Interviewer: The target is a chitin-binding type-2 domain-containing protein from the repleta group.

Its sequence is: MWLRILISLILVQYLNAECDVCQTNRAACHSQNTYSICINGEASKKVITCPTNYVCTGGKYICYPESHNDPICKPVVDLNAYCNAIGKATSYENKDDPTCKSFIYCYENGSTGQLLGRIYQCSNPNKPYFNGVECDAVKPDSCT

The starting minibinder is: GLIAYLITLLSPDNKEIVYELIENYAQLIRFEIQGARRQIREVRRRNPSNRRRLIRRIRRRARRHIRNRREEAPIVVLDIIREML

Co-folded model of the target and the binder:
């Protein structure tokens, strides 16, 4: 029991590297392959893209080949699981869309109470960019 | 040049951040070279009938990636320095 608890705590520490958070390598990953250098613990406004087939990691050199490394910012494969893991029915950034013109909408299934997730496009042409809360006219610096 | 001059204006901590950024670009270039060498060795070991075409393609891709990193690096470094100043 004690050894299994210790191993679990070590694994949780490896999984605590987070998207958009300055890491010990002085970088904050914003997507699978983009990051900012951290200046005084704050992510700079300049977003840097890793080379093709590289992913943004917590490693010393930040970008590593995707074939042998997992990104800090994990892709969202199952939208329903994503929404239920957060447990909050609202809109979230679609980090798999580098243009920021879409978002993930989490909503309750009226008959079960489980959350469902769908990707929507920002439909108002005057507000085409999702800013983390809503579709807006201003393109965030992190969007390509 | 301009980047070297601007670095002299930075605090010691900010100089270190910029040097690490430059070293990361150098490491990316080393990764590209090493990866291309490994791919070429594997093509030669397999000895396929189209090996010359494959090796030419590997070298062309690596040169393109290295060129892109060399062109990008000073732009990014200048942008980071501007945020520091």
């Amino acid at each position: 029991m004690w050894l299994r608890i210790l191993i679990s705590l070590i694994l949780v520490q490896y999984l605590n590297a987070e998207c958009d958070v300055c890491q010990t390598n002085r970088a904050a990953c914003h997507s699978q392959n983009t990051y900012s250098i951290c200046i005084n613990g704050e992510a700079s406004k300049k977003v840097i893209t890793c080379p093709t087939n590289y992913v943004c990691t917590g490693g010393k050199y930040i970008c590593y080949p995707e074939s042998h490394n997992d990104p800090i910012c994990k892709p969202v494969v199952d939208l329903n699981a994503y929404c239920n893991a957060i447990g909050k029915a609202t809109s979230y950034e679609n980090k798999d869309d580098p243009t920021c013109k879409s978002f993930i909408y989490c909503y309750e299934n009226g008959s079960t109470g489980q959350l469902l997730g769908r990707i929507y496009q920002c439909s108002n042409p005057n507000k085409p960019y999702f800013n983390g809360v809503e579709c807006d006219a201003v393109k965030p610096d992190s969007c390509t | 040049g301009l980047i070297a001059y601007l670095i002299t204006l930075l605090s010691p901590d900010n100089k270190e951040i910029v040097y690490e950024l430059i070293e990361n670009y150098a490491q990316l270039i080393r990764f590209e070279i090493q990866g291309a060498r490994r791919q070429i060795r594997e093509v030669r070991r397999r000895n396929p009938s189209n090996r010359r075409r494959l090796i030419r393609r590997i070298r062309r891709r690596a040169r393109r990636h290295i060129r892109n990193r060399r062109e990008e690096a000073p732009i990014v470094v200048l942008d980071i320095i501007r945020e520091m100043l």

Designer: All structures, and all verdicts on whether an edit strengthens, weakens or maintains binding, are computed rather than measured.

Interviewer: In binder helix 3, Ile80 rests against target Lys46. After I80Q, how well does the design bind?

Designer: Probably far less well, so the starting design remains the current lead. No reliable bound arrangement emerges. A polar amide may be a poor partner for the hydrocarbon stretch of that lysine.

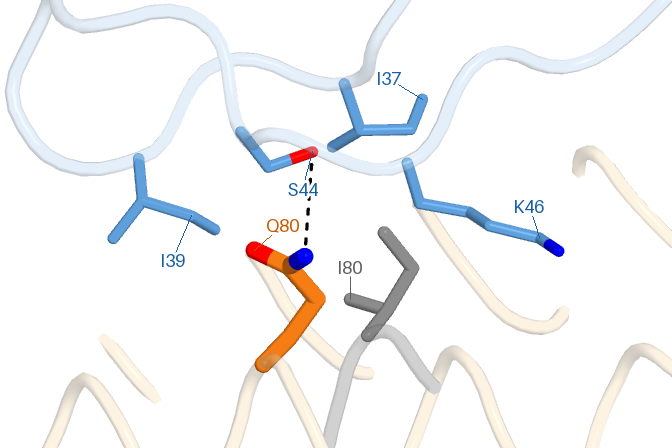
I80Q is shown with the old side chain gray, the new one orange, and target Ile37, Ile39, Ser44 and Lys46 blue. These views use one predicted model apiece and draw its polar contacts as dashes; the text counts only contacts that most of the models share.

Interviewer: E72F replaces a helix 3 glutamate that grazes target Ile48. Gain, loss or wash?

Designer: A large predicted loss, with no dependable placement of the binder. So faint an original contact doesn't explain the drop.

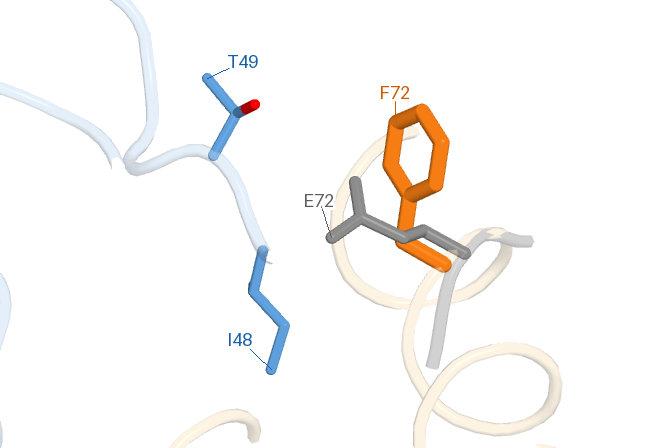
E72F is overlaid on the earlier design's pose beside target Ile48 and Thr49.

Interviewer: N24S comes with R69I. In helix 2, Asn24 lies against target Tyr61; in helix 3, Arg69 touches target Pro51 and hydrogen-bonds to the backbone of target Thr49. Would a colleague be right to expect weaker binding?

Designer: Yes, it is predicted to be much weaker, and the complex becomes uncertain. Serine may be too short to cover the tyrosine, but this trial can't separate the edits.

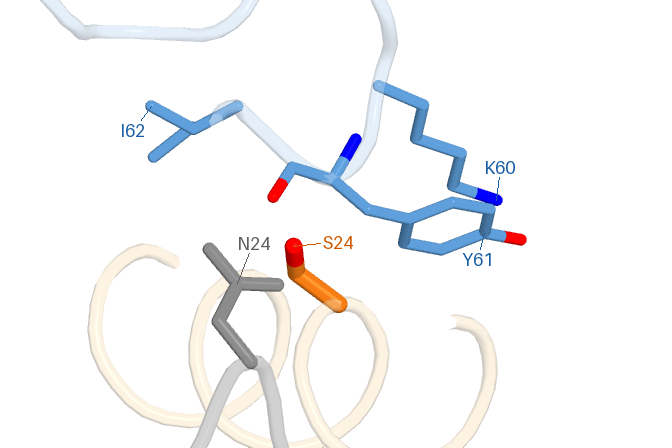
N24S is shown with target Lys60, Tyr61 and Ile62.

Interviewer: I80V revisits the isoleucine against target Lys46. How does that variant bind?

Designer: Probably better, and it becomes the current lead. Val80 only brushes target Ile39, Ser44 and Lys46. Considering glutamine's result too, I infer that a compact, nonpolar side chain fits this spot.

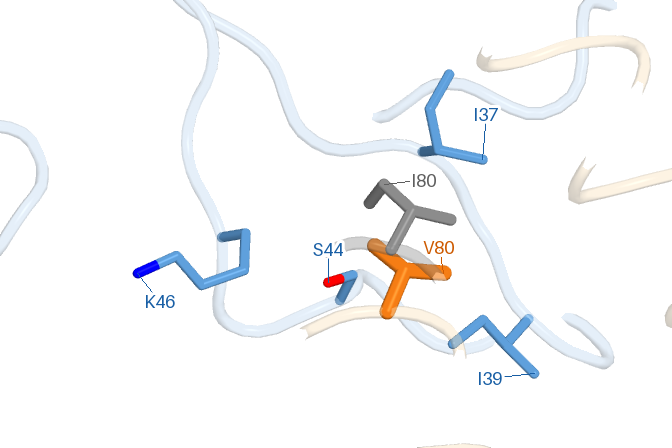
I80V appears among target Ile37, Ile39, Ser44 and Lys46.

Interviewer: L21Y changes the helix 2 leucine that meets target Ile37. Does it help, hurt or make no difference?

Designer: It is predicted to hurt badly, leaving no convincing docked structure. Tyrosine's bulky ring and hydroxyl may not fit where two aliphatic side chains meet.

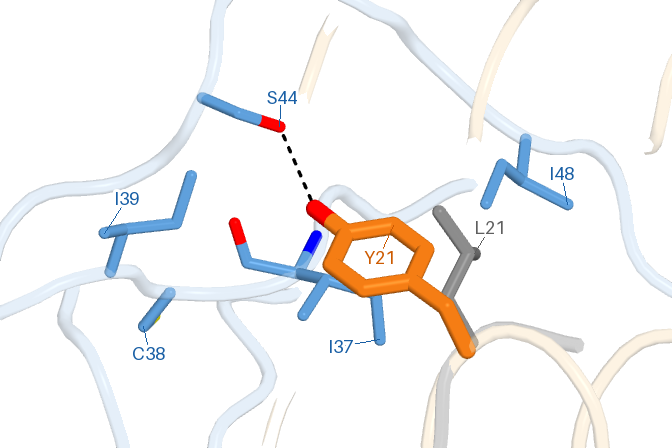
L21Y is shown with target Ile37, Cys38, Ile39, Ser44 and Ile48.

Interviewer: Take D13K with R69I. Asp13, in helix 2, has no consistent target partner, while Arg69 hydrogen-bonds to the backbone of target Thr49. Is binding poorer than the current lead's?

Designer: No, it is predicted to be stronger, so both edits join I80V in the current lead. Ile69 sits against target Pro51, and Lys13 skims target Arg26 and Asn40. Binder Glu32 gains contact with target Tyr54, while binder Glu83 loses its hydrogen bond to target Ser44.

Isoleucine plausibly suits proline's nonpolar ring, though neither edit can take sole credit. The result also casts suspicion on N24S in the earlier pairing, although the background differs.

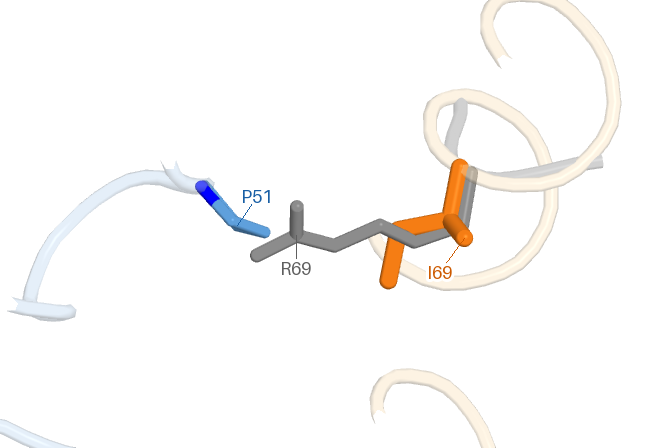
R69I is shown beside target Pro51, with the old binder overlaid on the new pose.

Interviewer: Asn14, in helix 2, lightly touches target Ile39. How is binding after N14I?

Designer: Probably weaker. Ile14 finds no lasting partner. Binder Ile17, Leu21 and Glu83 lose their packing against target Arg26, Ile37 and Ile39, respectively, though Glu83 gains a hydrogen bond to the backbone of target Lys46. The edit may shift how the helices sit.

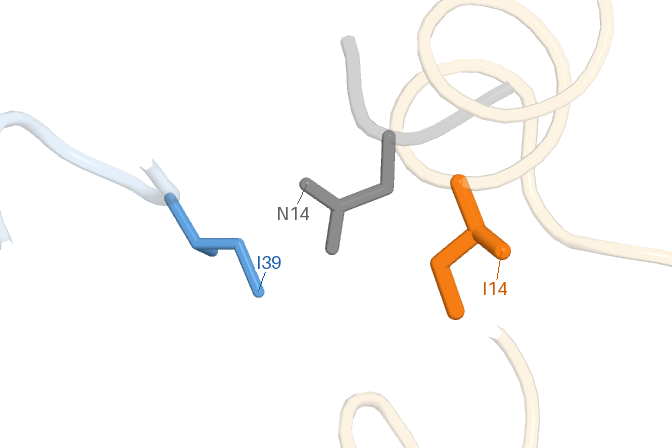
N14I is shown near target Ile39.

Interviewer: Q27E alters a helix 2 glutamine lying on target Tyr61. Gain, loss or wash?

Designer: A large computed loss. Glu27 keeps that contact, binder Glu23 joins it, and binder Glu83 regains its hydrogen bond to target Ser44, but binder Glu32 leaves target Tyr54. The contacts don't readily explain the drop; perhaps a negative charge is costly to shield from water beside an aromatic ring.

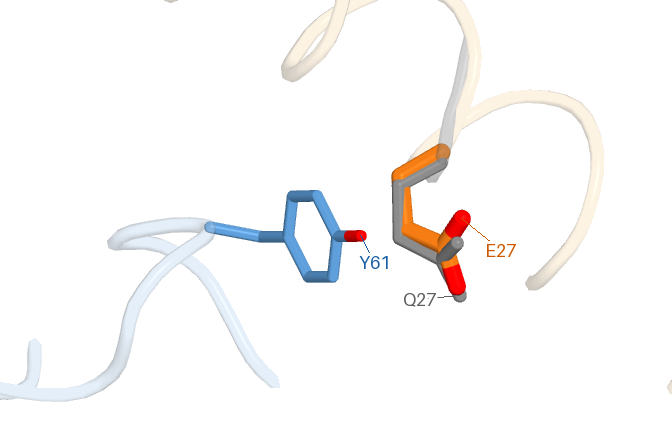
Q27E appears beside target Tyr61.

Interviewer: In helix 3, Glu83 touches target Ile39, Ser44 and Lys45, and hydrogen-bonds to that lysine's backbone. Does E83K bind less well than the current lead?

Designer: Yes, far less well by prediction, with no trustworthy binding mode. Lysine cannot accept a hydrogen bond as glutamate does, and target Lys45 and Lys46 may repel it.

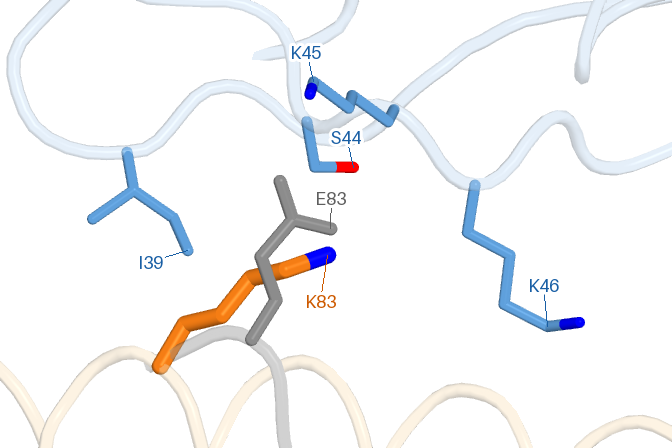
E83K is shown with target Ile39, Ser44, Lys45 and Lys46.

Interviewer: How does binding fare when E83K, at that same site, is paired with L21M, at the leucine against target Ile37?

Designer: Probably far worse than in the current lead, and the placement is again unresolved. E83K alone could account for that, so we learn little about methionine.

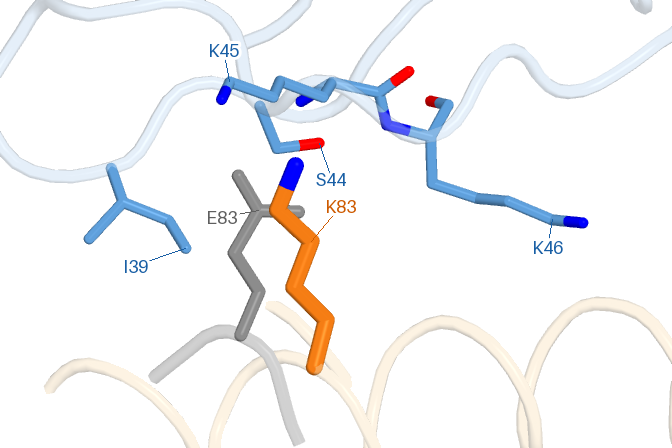
E83K in the paired variant appears with target Ile39, Ser44, Lys45 and Lys46.

Interviewer: V76T changes the helix 3 valine resting on target Ile48. Up, down or level?

Designer: About level in predicted binding, so the current lead stays. Thr76 still meets Ile48, although binder Glu83 slips off target Ile39. Threonine's branched shape resembles valine's, which probably preserves the fit.

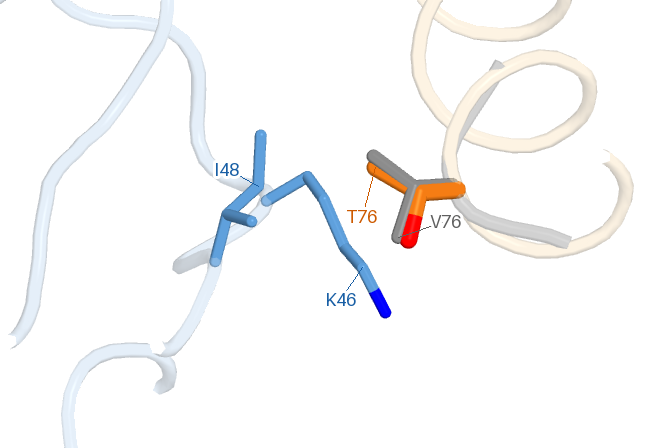
V76T is shown beside target Lys46 and Ile48.

Interviewer: E20D comes with E72R. Glu20, in helix 2, forms a salt bridge with target Arg26, and Glu72 grazes target Ile48 and Thr49. If a colleague expects poorer binding, do you agree?

Designer: No, predicted binding is comparable, and neither edit is kept. Asp20 retains the bridge, Arg72 has no regular partner, and binder Glu16 gains packing against target Arg26. Charge may matter more than length at position 20.

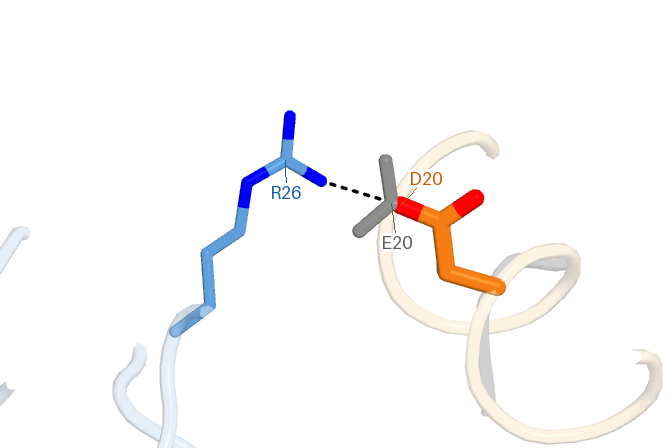
E20D is shown with target Arg26.

Interviewer: Q27W and E83T replace the glutamine on target Tyr61 and the glutamate holding the backbone of target Lys45. How well does this one bind?

Designer: Probably much more weakly, with no credible complex. Tryptophan could crowd the tyrosine, and threonine lacks glutamate's reach and charge; either might be responsible.

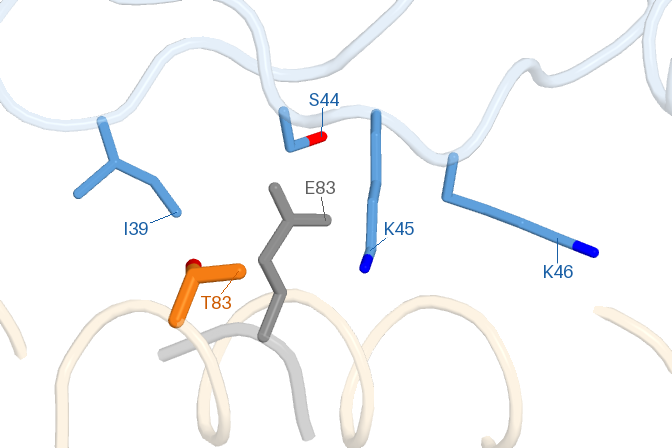
E83T appears with target Ile39, Ser44, Lys45 and Lys46.

Interviewer: Y25L changes a helix 2 tyrosine that brushes target Tyr35 and Ile48, while E83R replaces that same glutamate. Gain, loss or wash?

Designer: A heavy predicted loss, with the binder's position uncertain. Arginine probably brings the same charge conflict as lysine, so the effect of Y25L stays unknown.

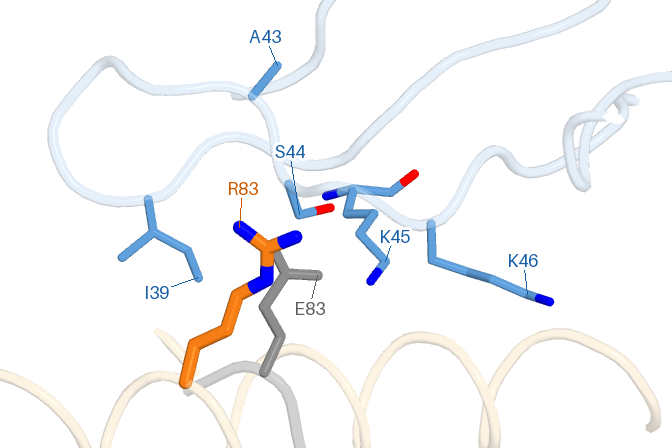
E83R is shown with target Ile39, Ala43, Ser44, Lys45 and Lys46.

Interviewer: Consider F31Y with V76E. Phe31, in helix 2, nestles against target Tyr54, Tyr64 and Pro65, and Val76 meets target Ile48. Is it fair to expect weaker binding?

Designer: Yes, modelled binding is far weaker. Both new residues keep those partners, and Glu76 adds a salt bridge to target Lys46, but binder Glu32 loses contact with target Tyr54. Burying a hydroxyl or a carboxylate may cost more than the bridge repays, though I can't single out either edit.

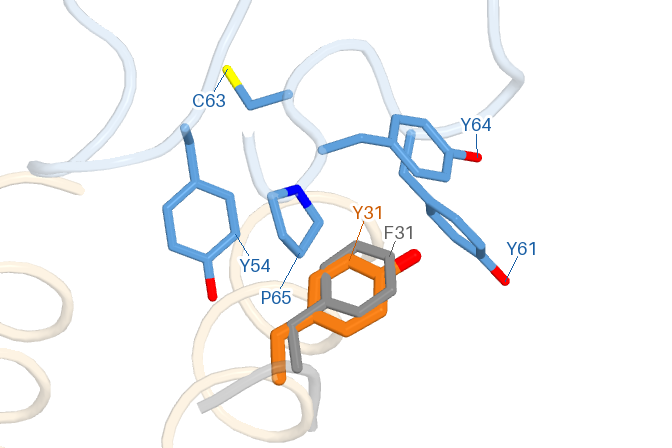
F31Y appears among target Tyr54, Tyr61, Cys63, Tyr64 and Pro65.

Interviewer: L21A shortens the leucine on target Ile37, and Y25F removes the hydroxyl from the tyrosine skimming target Tyr35 and Ile48. How is binding afterward?

Designer: Probably far worse. Ala21 scarcely reaches Ile37, and Phe25 makes no persistent contact. Binder Val80 now meets target Ile37, while binder Glu83 leaves target Ile39. A gap left by the leucine is a plausible cause, but Y25F may contribute.

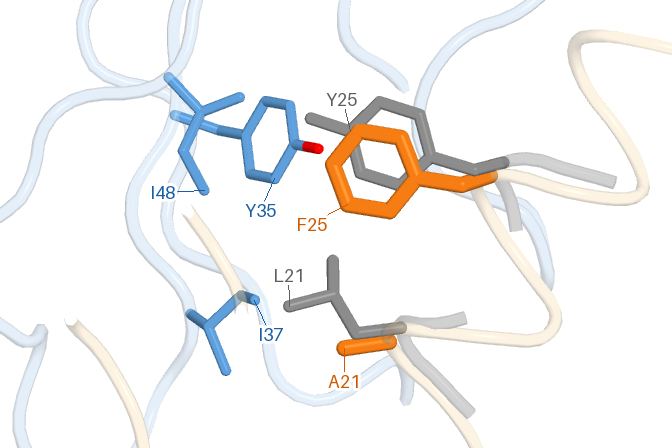
L21A and Y25F are shown with target Tyr35, Ile37 and Ile48.

Interviewer: Which design comes out best overall?

Designer: The one carrying D13K, R69I and I80V, which is predicted to bind far better than the start, with a confidently modelled interface.

Its sequence is: GLIAYLITLLSPKNKEIVYELIENYAQLIRFEIQGARRQIREVRRRNPSNRRRLIRRIRRRARRHIRNIREEAPIVVLDVIREML

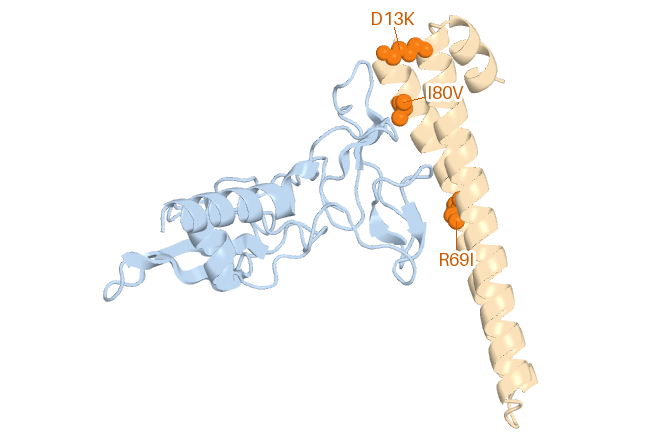
The final complex shows the target in pale blue, the binder in pale orange, and side chains that differ from the start as orange spheres.

Interviewer: What does this target want from a binder?

Designer: The predictions favor well-fitted nonpolar side chains along two helices. Helix 2 puts Leu21 on target Ile37, Leu28 on target Pro51, Tyr54 and Cys63, and Phe31 on target Tyr54, Tyr64 and Pro65. Helix 3 sets Ile69, Val76 and Met84 against target Pro51, Ile48 and Ile39, respectively, with compact valine preferred at 80 and threonine tolerated at 76.

Around these, they favor acids facing the target's basic residues: Glu16 and Glu20 (or Asp20) at Arg26, Asp79 at Lys46, and Glu83 at the Lys45 backbone. Neutral Asn24 and Gln27 cover target Tyr61, and Glu32 hydrogen-bonds to target Tyr54.

In the binder, they argue against positive charge at 83, glutamate at 27, glutamine at 80, tyrosine at 21, phenylalanine at 72 and isoleucine at 14. More tentatively, since the evidence comes from paired edits, they discourage shrinking 21 or 24, or adding a hydroxyl at 31 together with a charge at 76.